# Designing an antibody against an SH3 domain-containing protein

The target is an SH3 domain-containing protein from Streptosporangiales, or possibly one domain of it.

Target sequence: MRLALNVRRFAVAAAAVTATAGLLPITATAAQAAPAGPVPASAHAAQRLDFRAPGIIIWSEPRKGSVRRGLGYPGQGFESDKVEKHAYYMCDNGLDTEWWYHGRNVGTGVTGWVPACNLTY

Starting antibody Fv: VH: EVQLQQSGPELVKPGASVKISCKTSGYNFTHYDLYWVKQSLGKSLEWIGGNDPRTGEITYKQFFKGKATLTVDKSSSTAYMELRSLTSEDSAVYYCAREGSNDDSSFAFWGQGTSVTVSS VL: DIVMTQSQKFMSTSVGDRVSVTCKSSQNIDGFLAWYQQKPGQSPKALIYSASYRFSGVPDHFTGSGSGTDFTLTISNVQSADLAEYFCQQWLDDPFTFGGGTKLEIK

The target site combines hydrophobic strand residues (I56, I57, L71) with loops bearing charges (K64, R68, D92) and rings (P54, Y73, Y88, Y89). Numbering is sequential along each chain, rather than by an antibody scheme. All structures and binding changes here are computed by a model, not measured.

Each variant is built on the best design so far, the incumbent, and compared with it.

## 1. Heavy-chain S105K

Heavy-chain S105, in CDR-H3, hydrogen-bonds to target R68. Is complex formation favoured or disfavoured by S105K?

Neither: predicted binding is about the same, and the starting design stays. The lysine loses that bond and sits near the positive target K64. The pose shifts, breaking heavy-chain E99's salt bridge to K64, but a new bond from the light-chain L92 backbone to R68 may compensate.

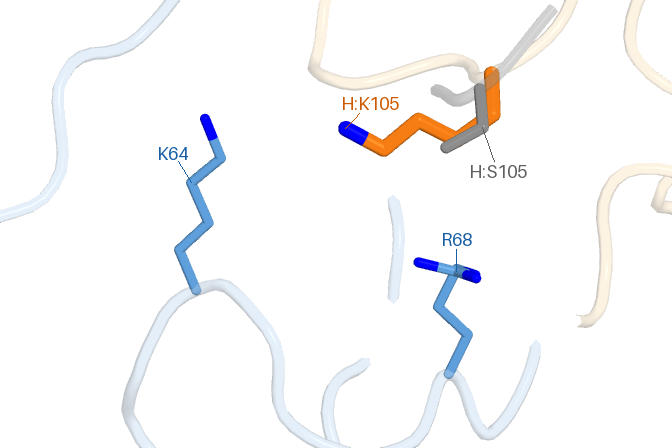
Heavy-chain S105K with target K64 and R68, the old side chain gray, the new one orange and target residues blue. These views use one predicted model apiece and draw its polar contacts as dashes; the description keeps to bonds found in a majority of the models.

## 2. Heavy-chain S101T

Heavy-chain S101, in CDR-H3, rests against target D92. Does S101T leave binding intact?

Yes, essentially untouched in the prediction, so the change is not kept. Threonine preserves the contact and adds a hydrogen bond to D92, which perhaps only replaces bonds to water.

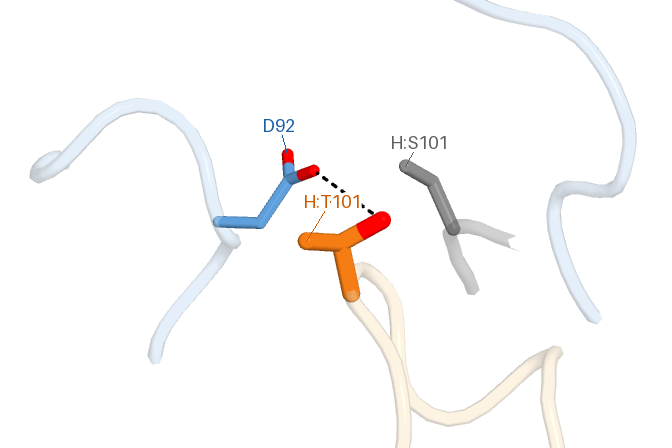
Heavy-chain S101T beside target D92.

## 3. Heavy-chain D33S, S101Y, N102M and D104L

Heavy-chain D33, in CDR-H1, forms a salt bridge with target K64. In CDR-H3, S101 meets target D92, N102 bonds to target R52 and lies against I56, and D104 grazes target I57. What's the likely effect of replacing all four?

Likely no real change in predicted binding, and the incumbent stays. The salt bridge and R52 bond disappear, while leucine makes little contact. Tyrosine against target D92 and methionine against A53 and I56 may offset the losses.

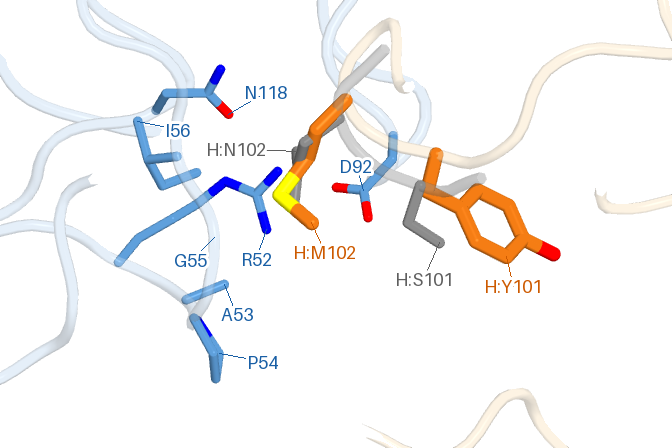
Heavy-chain N102M and S101Y with target R52, A53, I56 and D92.

## 4. Heavy-chain D104T

Heavy-chain D104 only brushes target I57. Does D104T alone favour or disfavour the complex?

The model favours it strongly, and this variant becomes the incumbent. Threonine has no lasting target contact, so contacts do not explain the gain. Removing a charge near a hydrophobic patch may help, although D104L also removed it, among other changes, without net benefit.

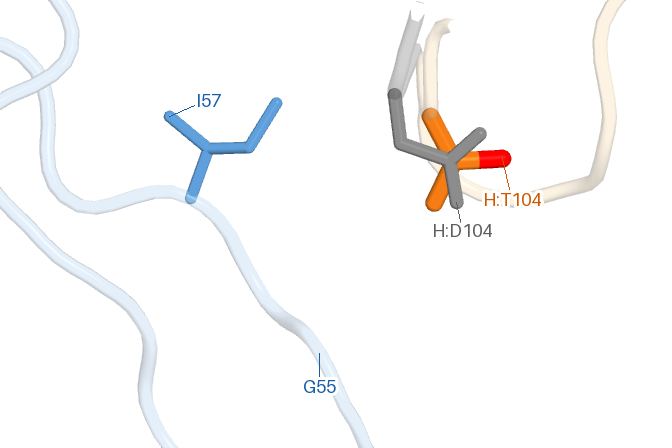
Heavy-chain D104T near target G55 and I57.

## 5. Heavy-chain D52W, E99Q and D103E; light-chain D30P

In the incumbent, heavy-chain D52 (CDR-H2) has no stable contact, E99 only skims target K64, and D103 (CDR-H3) hydrogen-bonds to target Y89. Light-chain D30 (CDR-L1) grazes target R69 and G70. Do these changes leave binding intact?

No, predicted binding falls sharply, and they are dropped. Tryptophan presses against target K64, glutamate keeps the Y89 bond, and glutamine and proline make only glancing contact. Losing two acids around K64 may hurt, but no change is isolated.

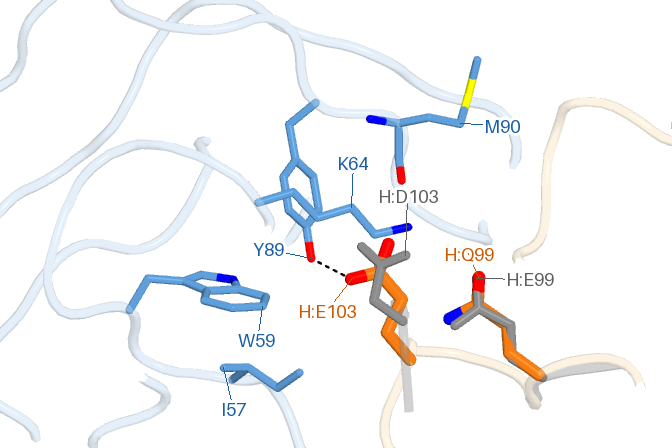
Heavy-chain D103E and E99Q with target I57, K64 and Y89.

## 6. Heavy-chain R54M and D103L; light-chain F32N and S50I

Heavy-chain R54 (CDR-H2) leans on target Y88, and D103 bonds to target Y89. Light-chain F32 (CDR-L1) covers target R68, G70 and L71, while S50 (CDR-L2) skims target G55, L71 and Y73. What's the likely effect of this set?

A large predicted loss, so the incumbent holds. Methionine still meets Y88 and isoleucine gains packing, but leucine cannot hydrogen-bond to Y89, and asparagine retains only L71. Light-chain Y53 also leaves target Y73. The lost bond and aromatic packing plausibly both matter.

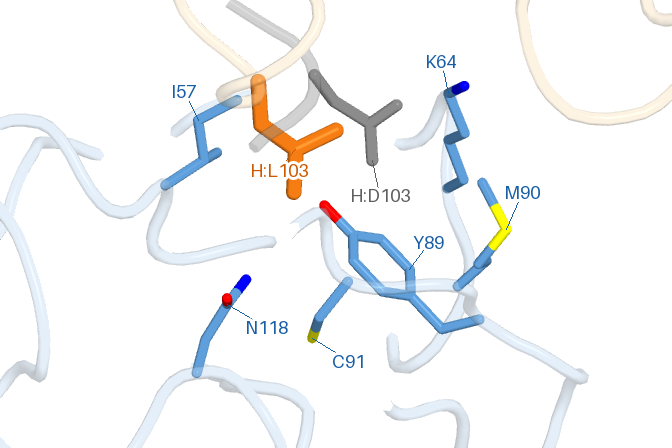
Heavy-chain D103L with target I57, K64 and Y89.

## 7. Heavy-chain Y32H and D33E; light-chain F32H and S50M

Heavy-chain Y32 (CDR-H1) has no regular partner, while D33 pairs with target K64. Light-chain F32 spans target R68, G70 and L71, with S50 at that patch's edge. Is complex formation favoured or disfavoured by changing them?

Strongly disfavoured in the model, and the variant is discarded. It cannot be placed reliably, so its contacts are unknown. Disturbing both the salt bridge and the aromatic patch is a possible cause.

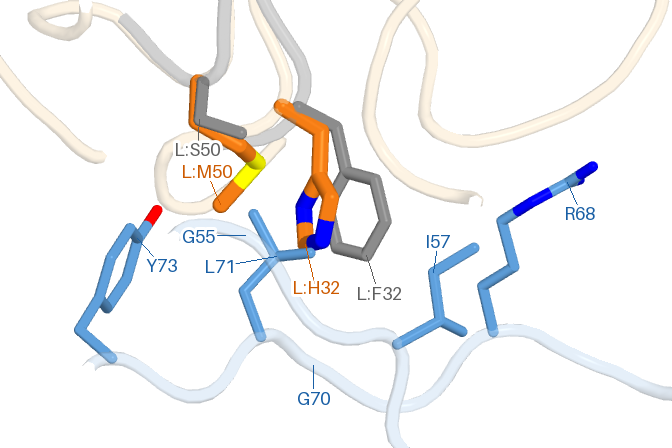
Light-chain F32H and S50M, laid onto the earlier design's pose, with target R68, G70, L71 and Y73.

## 8. Heavy-chain H31S and S101H; light-chain G31I and S50T

Heavy-chain H31 (CDR-H1) rests on target M90, and S101 on target D92. Light-chain G31 (CDR-L1) and S50 lightly touch target L71 and Y73. Does binding survive these changes intact?

No, it is predicted to suffer badly, and none is kept. Again the model finds no dependable arrangement. Shrinking the histidine may sacrifice packing, while enlarging three small residues may crowd the interface.

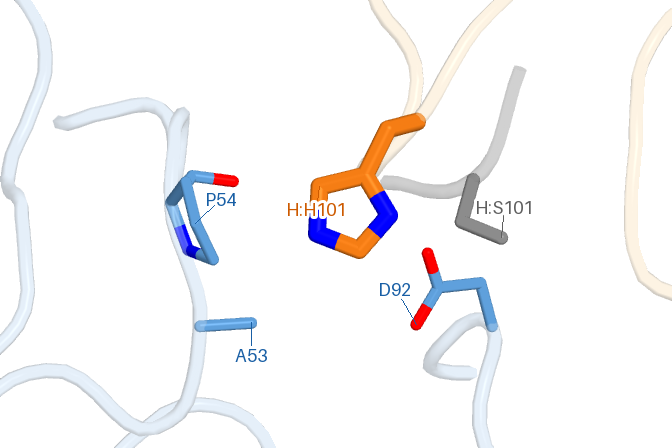
Heavy-chain S101H with target A53, P54 and D92.

## 9. Heavy-chain N102D

Heavy-chain N102 now just grazes target I57 and Y89. What's the likely effect of N102D?

Likely a large loss in computed binding, so asparagine stays. In a shifted pose, aspartate gains a salt bridge to target R52 and a bond to the D92 backbone. It also sits close to D92's negative charge, and that repulsion may outweigh both.

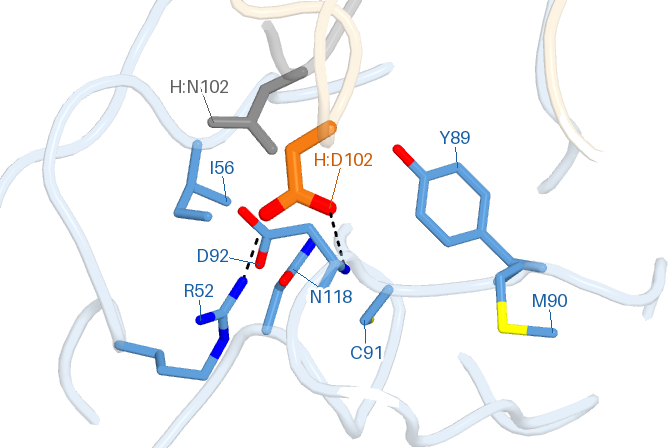
Heavy-chain N102D with target R52, Y89 and D92.

## 10. Heavy-chain N102P

Starting from the same faint contacts with target I57 and Y89, does heavy-chain N102P favour or disfavour the complex?

It disfavours it, by prediction, and is dropped. Proline settles against target K64 and Y89 as the pose moves. Its ring restricts the backbone and cannot donate hydrogen bonds, which may suit this loop poorly.

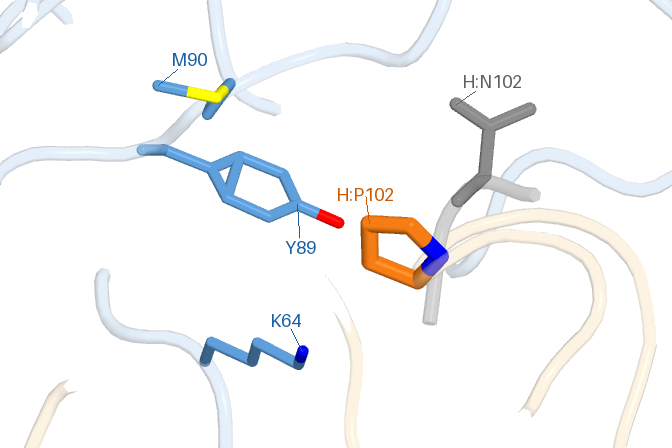
Heavy-chain N102P with target K64, Y89 and M90, the old binder laid onto the new pose.

## 11. Heavy-chain D103N

Heavy-chain D103 hydrogen-bonds to target Y89. Does D103N leave binding intact?

Yes, and it improves predicted binding, giving a new incumbent. Asparagine keeps the bond and nestles against target K64 and Y89. Light-chain F96 (CDR-L3) gains contact with target R68, while heavy-chain S101 loses its packing against target D92. A neutral amide is probably easier to bury here than an acid.

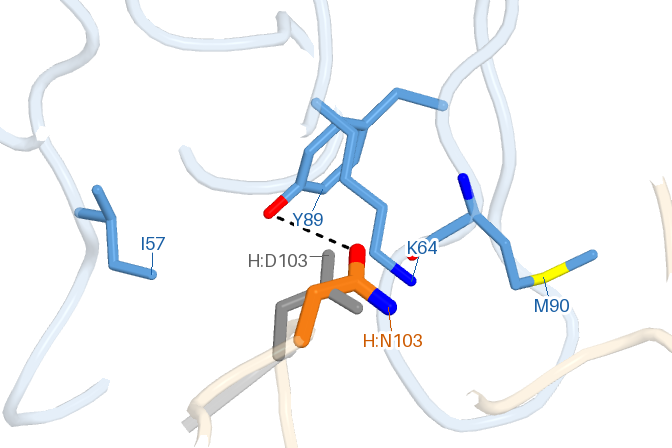
Heavy-chain D103N with target I57, K64, Y89 and M90.

## 12. Heavy-chain R54G and E99Y; light-chain Y53S and F96L

Heavy-chain R54 meets target Y88, and E99 (CDR-H3) again forms a salt bridge with target K64. Light-chain Y53 (CDR-L2) lies against target P54 and Y73, and F96 against target R68. What is replacing them likely to do?

Binding is expected to weaken greatly, so the incumbent remains. None of the replacements holds a target contact. The pose shifts and heavy-chain N103 leaves target Y89; new CDR-H3 hydrogen bonds apparently cannot repay these losses.

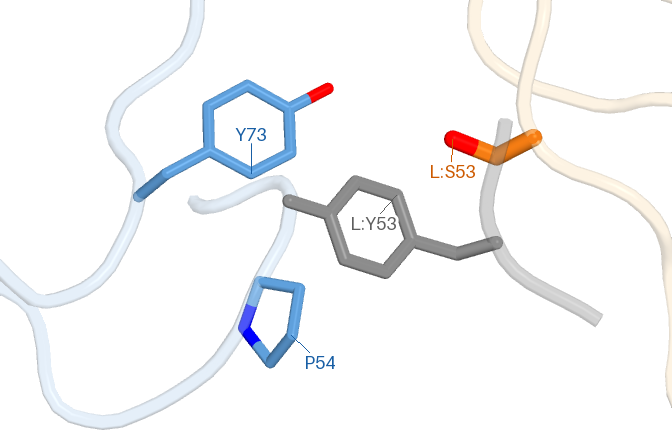
Light-chain Y53S with target P54 and Y73.

## 13. Heavy-chain D52N, G100A and S106T; light-chain Y49W

Heavy-chain D52 skims target K64, while G100 and S106 (CDR-H3) have no consistent target contact. Light-chain Y49, in the framework, rests on target P54. Is the complex favoured or disfavoured by this set?

Favoured, the model predicts, and all four changes are carried forward. Only tryptophan contacts the target, still at P54. Heavy-chain N102 trades target I56 for K64 and Y89, while heavy-chain Y32 and S101 lose hydrogen bonds to target D92. A broader ring or a reshaped CDR-H3 could explain the gain, but no single change can be credited.

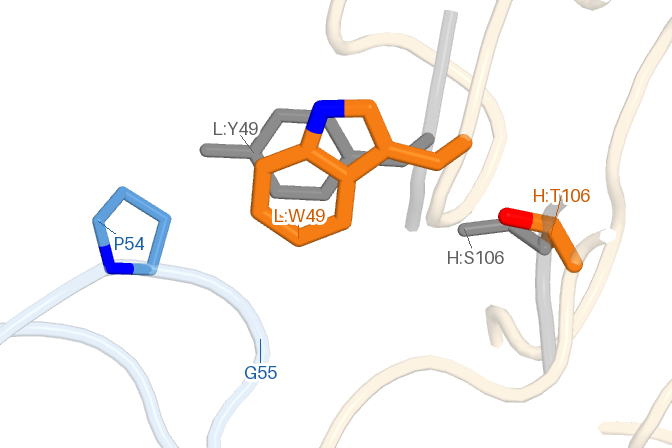
Light-chain Y49W and heavy-chain S106T with target P54 and G55.

## 14. Heavy-chain N103S

Heavy-chain N103 now bonds to the backbone of target G55 and I57, lies against I56 and I57, and bonds to Y89 through its own backbone. Does N103S leave binding intact?

No, it impairs modelled binding and is not kept. Serine exchanges that network for a bond to target N118, and light-chain D30 loses its bond to the target L71 backbone. Serine is probably too short to reach the strand as the amide does.

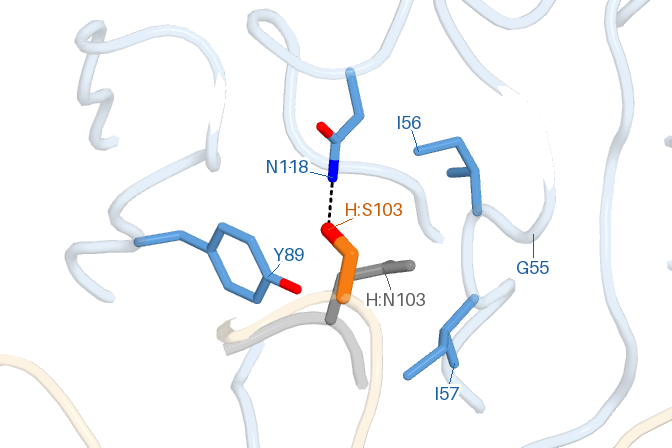
Heavy-chain N103S with target G55, I56, I57, Y89 and N118.

## 15. Heavy-chain D33W, R54A and S105G; light-chain F32L

Heavy-chain D33, R54 and S105 engage target K64, Y88 and R68 respectively, and light-chain F32 covers target R68, G70 and L71. What's the likely effect of changing all four?

Likely a steep loss in predicted binding, and the incumbent stands. Tryptophan touches K64 without pairing its charge, alanine leaves Y88, glycine gives up the R68 bond, and leucine misses G70. The pose shifts, and new contacts, including a salt bridge from heavy-chain E57 to target R63, seem insufficient to compensate.

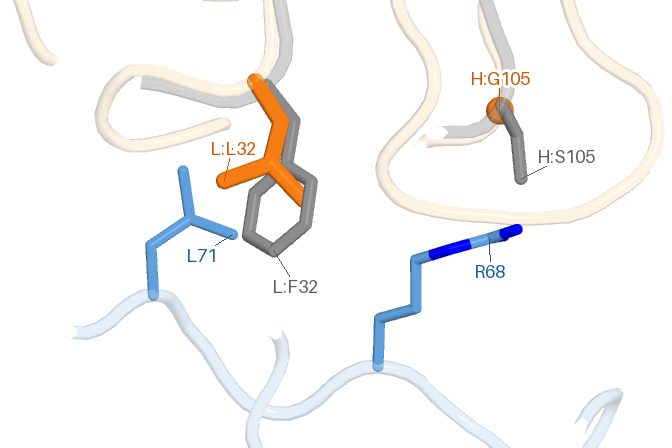
Light-chain F32L and heavy-chain S105G with target R68 and L71, the old binder laid onto the new pose.

## What this target wants

Variant 13 is the best overall, with far better predicted binding than the start. It carries heavy-chain D52N, G100A, D103N, D104T and S106T, plus light-chain Y49W.

Final design: VH: EVQLQQSGPELVKPGASVKISCKTSGYNFTHYDLYWVKQSLGKSLEWIGGNNPRTGEITYKQFFKGKATLTVDKSSSTAYMELRSLTSEDSAVYYCAREASNNTSTFAFWGQGTSVTVSS VL: DIVMTQSQKFMSTSVGDRVSVTCKSSQNIDGFLAWYQQKPGQSPKALIWSASYRFSGVPDHFTGSGSGTDFTLTISNVQSADLAEYFCQQWLDDPFTFGGGTKLEIK

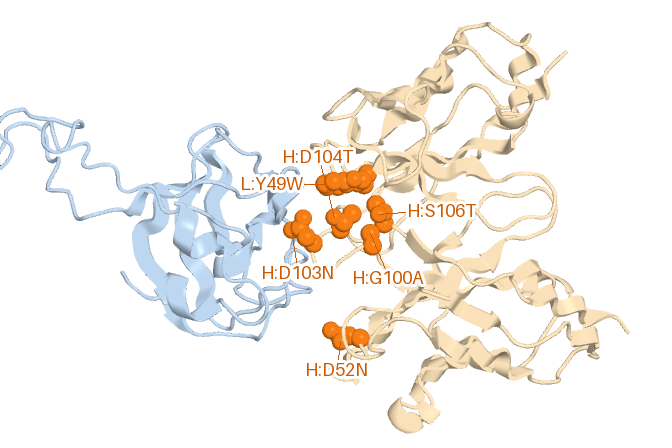
The final complex, target pale blue and binder pale orange, with side chains that differ from the start as orange spheres.

The clearest evidence comes from single changes in CDR-H3. The predictions favour neutral, polar side chains at heavy-chain 102 to 104: asparagine at 102 against target K64 and Y89, asparagine at 103 bonding to the target strand, and threonine at 104, whose benefit seems indirect. Heavy-chain 101 tolerates threonine, and 105 lysine, without gain.

Around this loop, they favour acids at heavy-chain 33 and 99 for target K64, and sizeable side chains at heavy-chain 31 and 54 for target M90 and Y88. Aromatic rings at light-chain 32, 49, 53 and 96 cover target P54, R68, L71 and Y73. These preferences are less certain because they rest on grouped changes.

The predictions argue against aspartate or proline at heavy-chain 102, serine at 103, and replacing several established contacts at once. An extra hydrogen bond or salt bridge does not by itself ensure better predicted binding.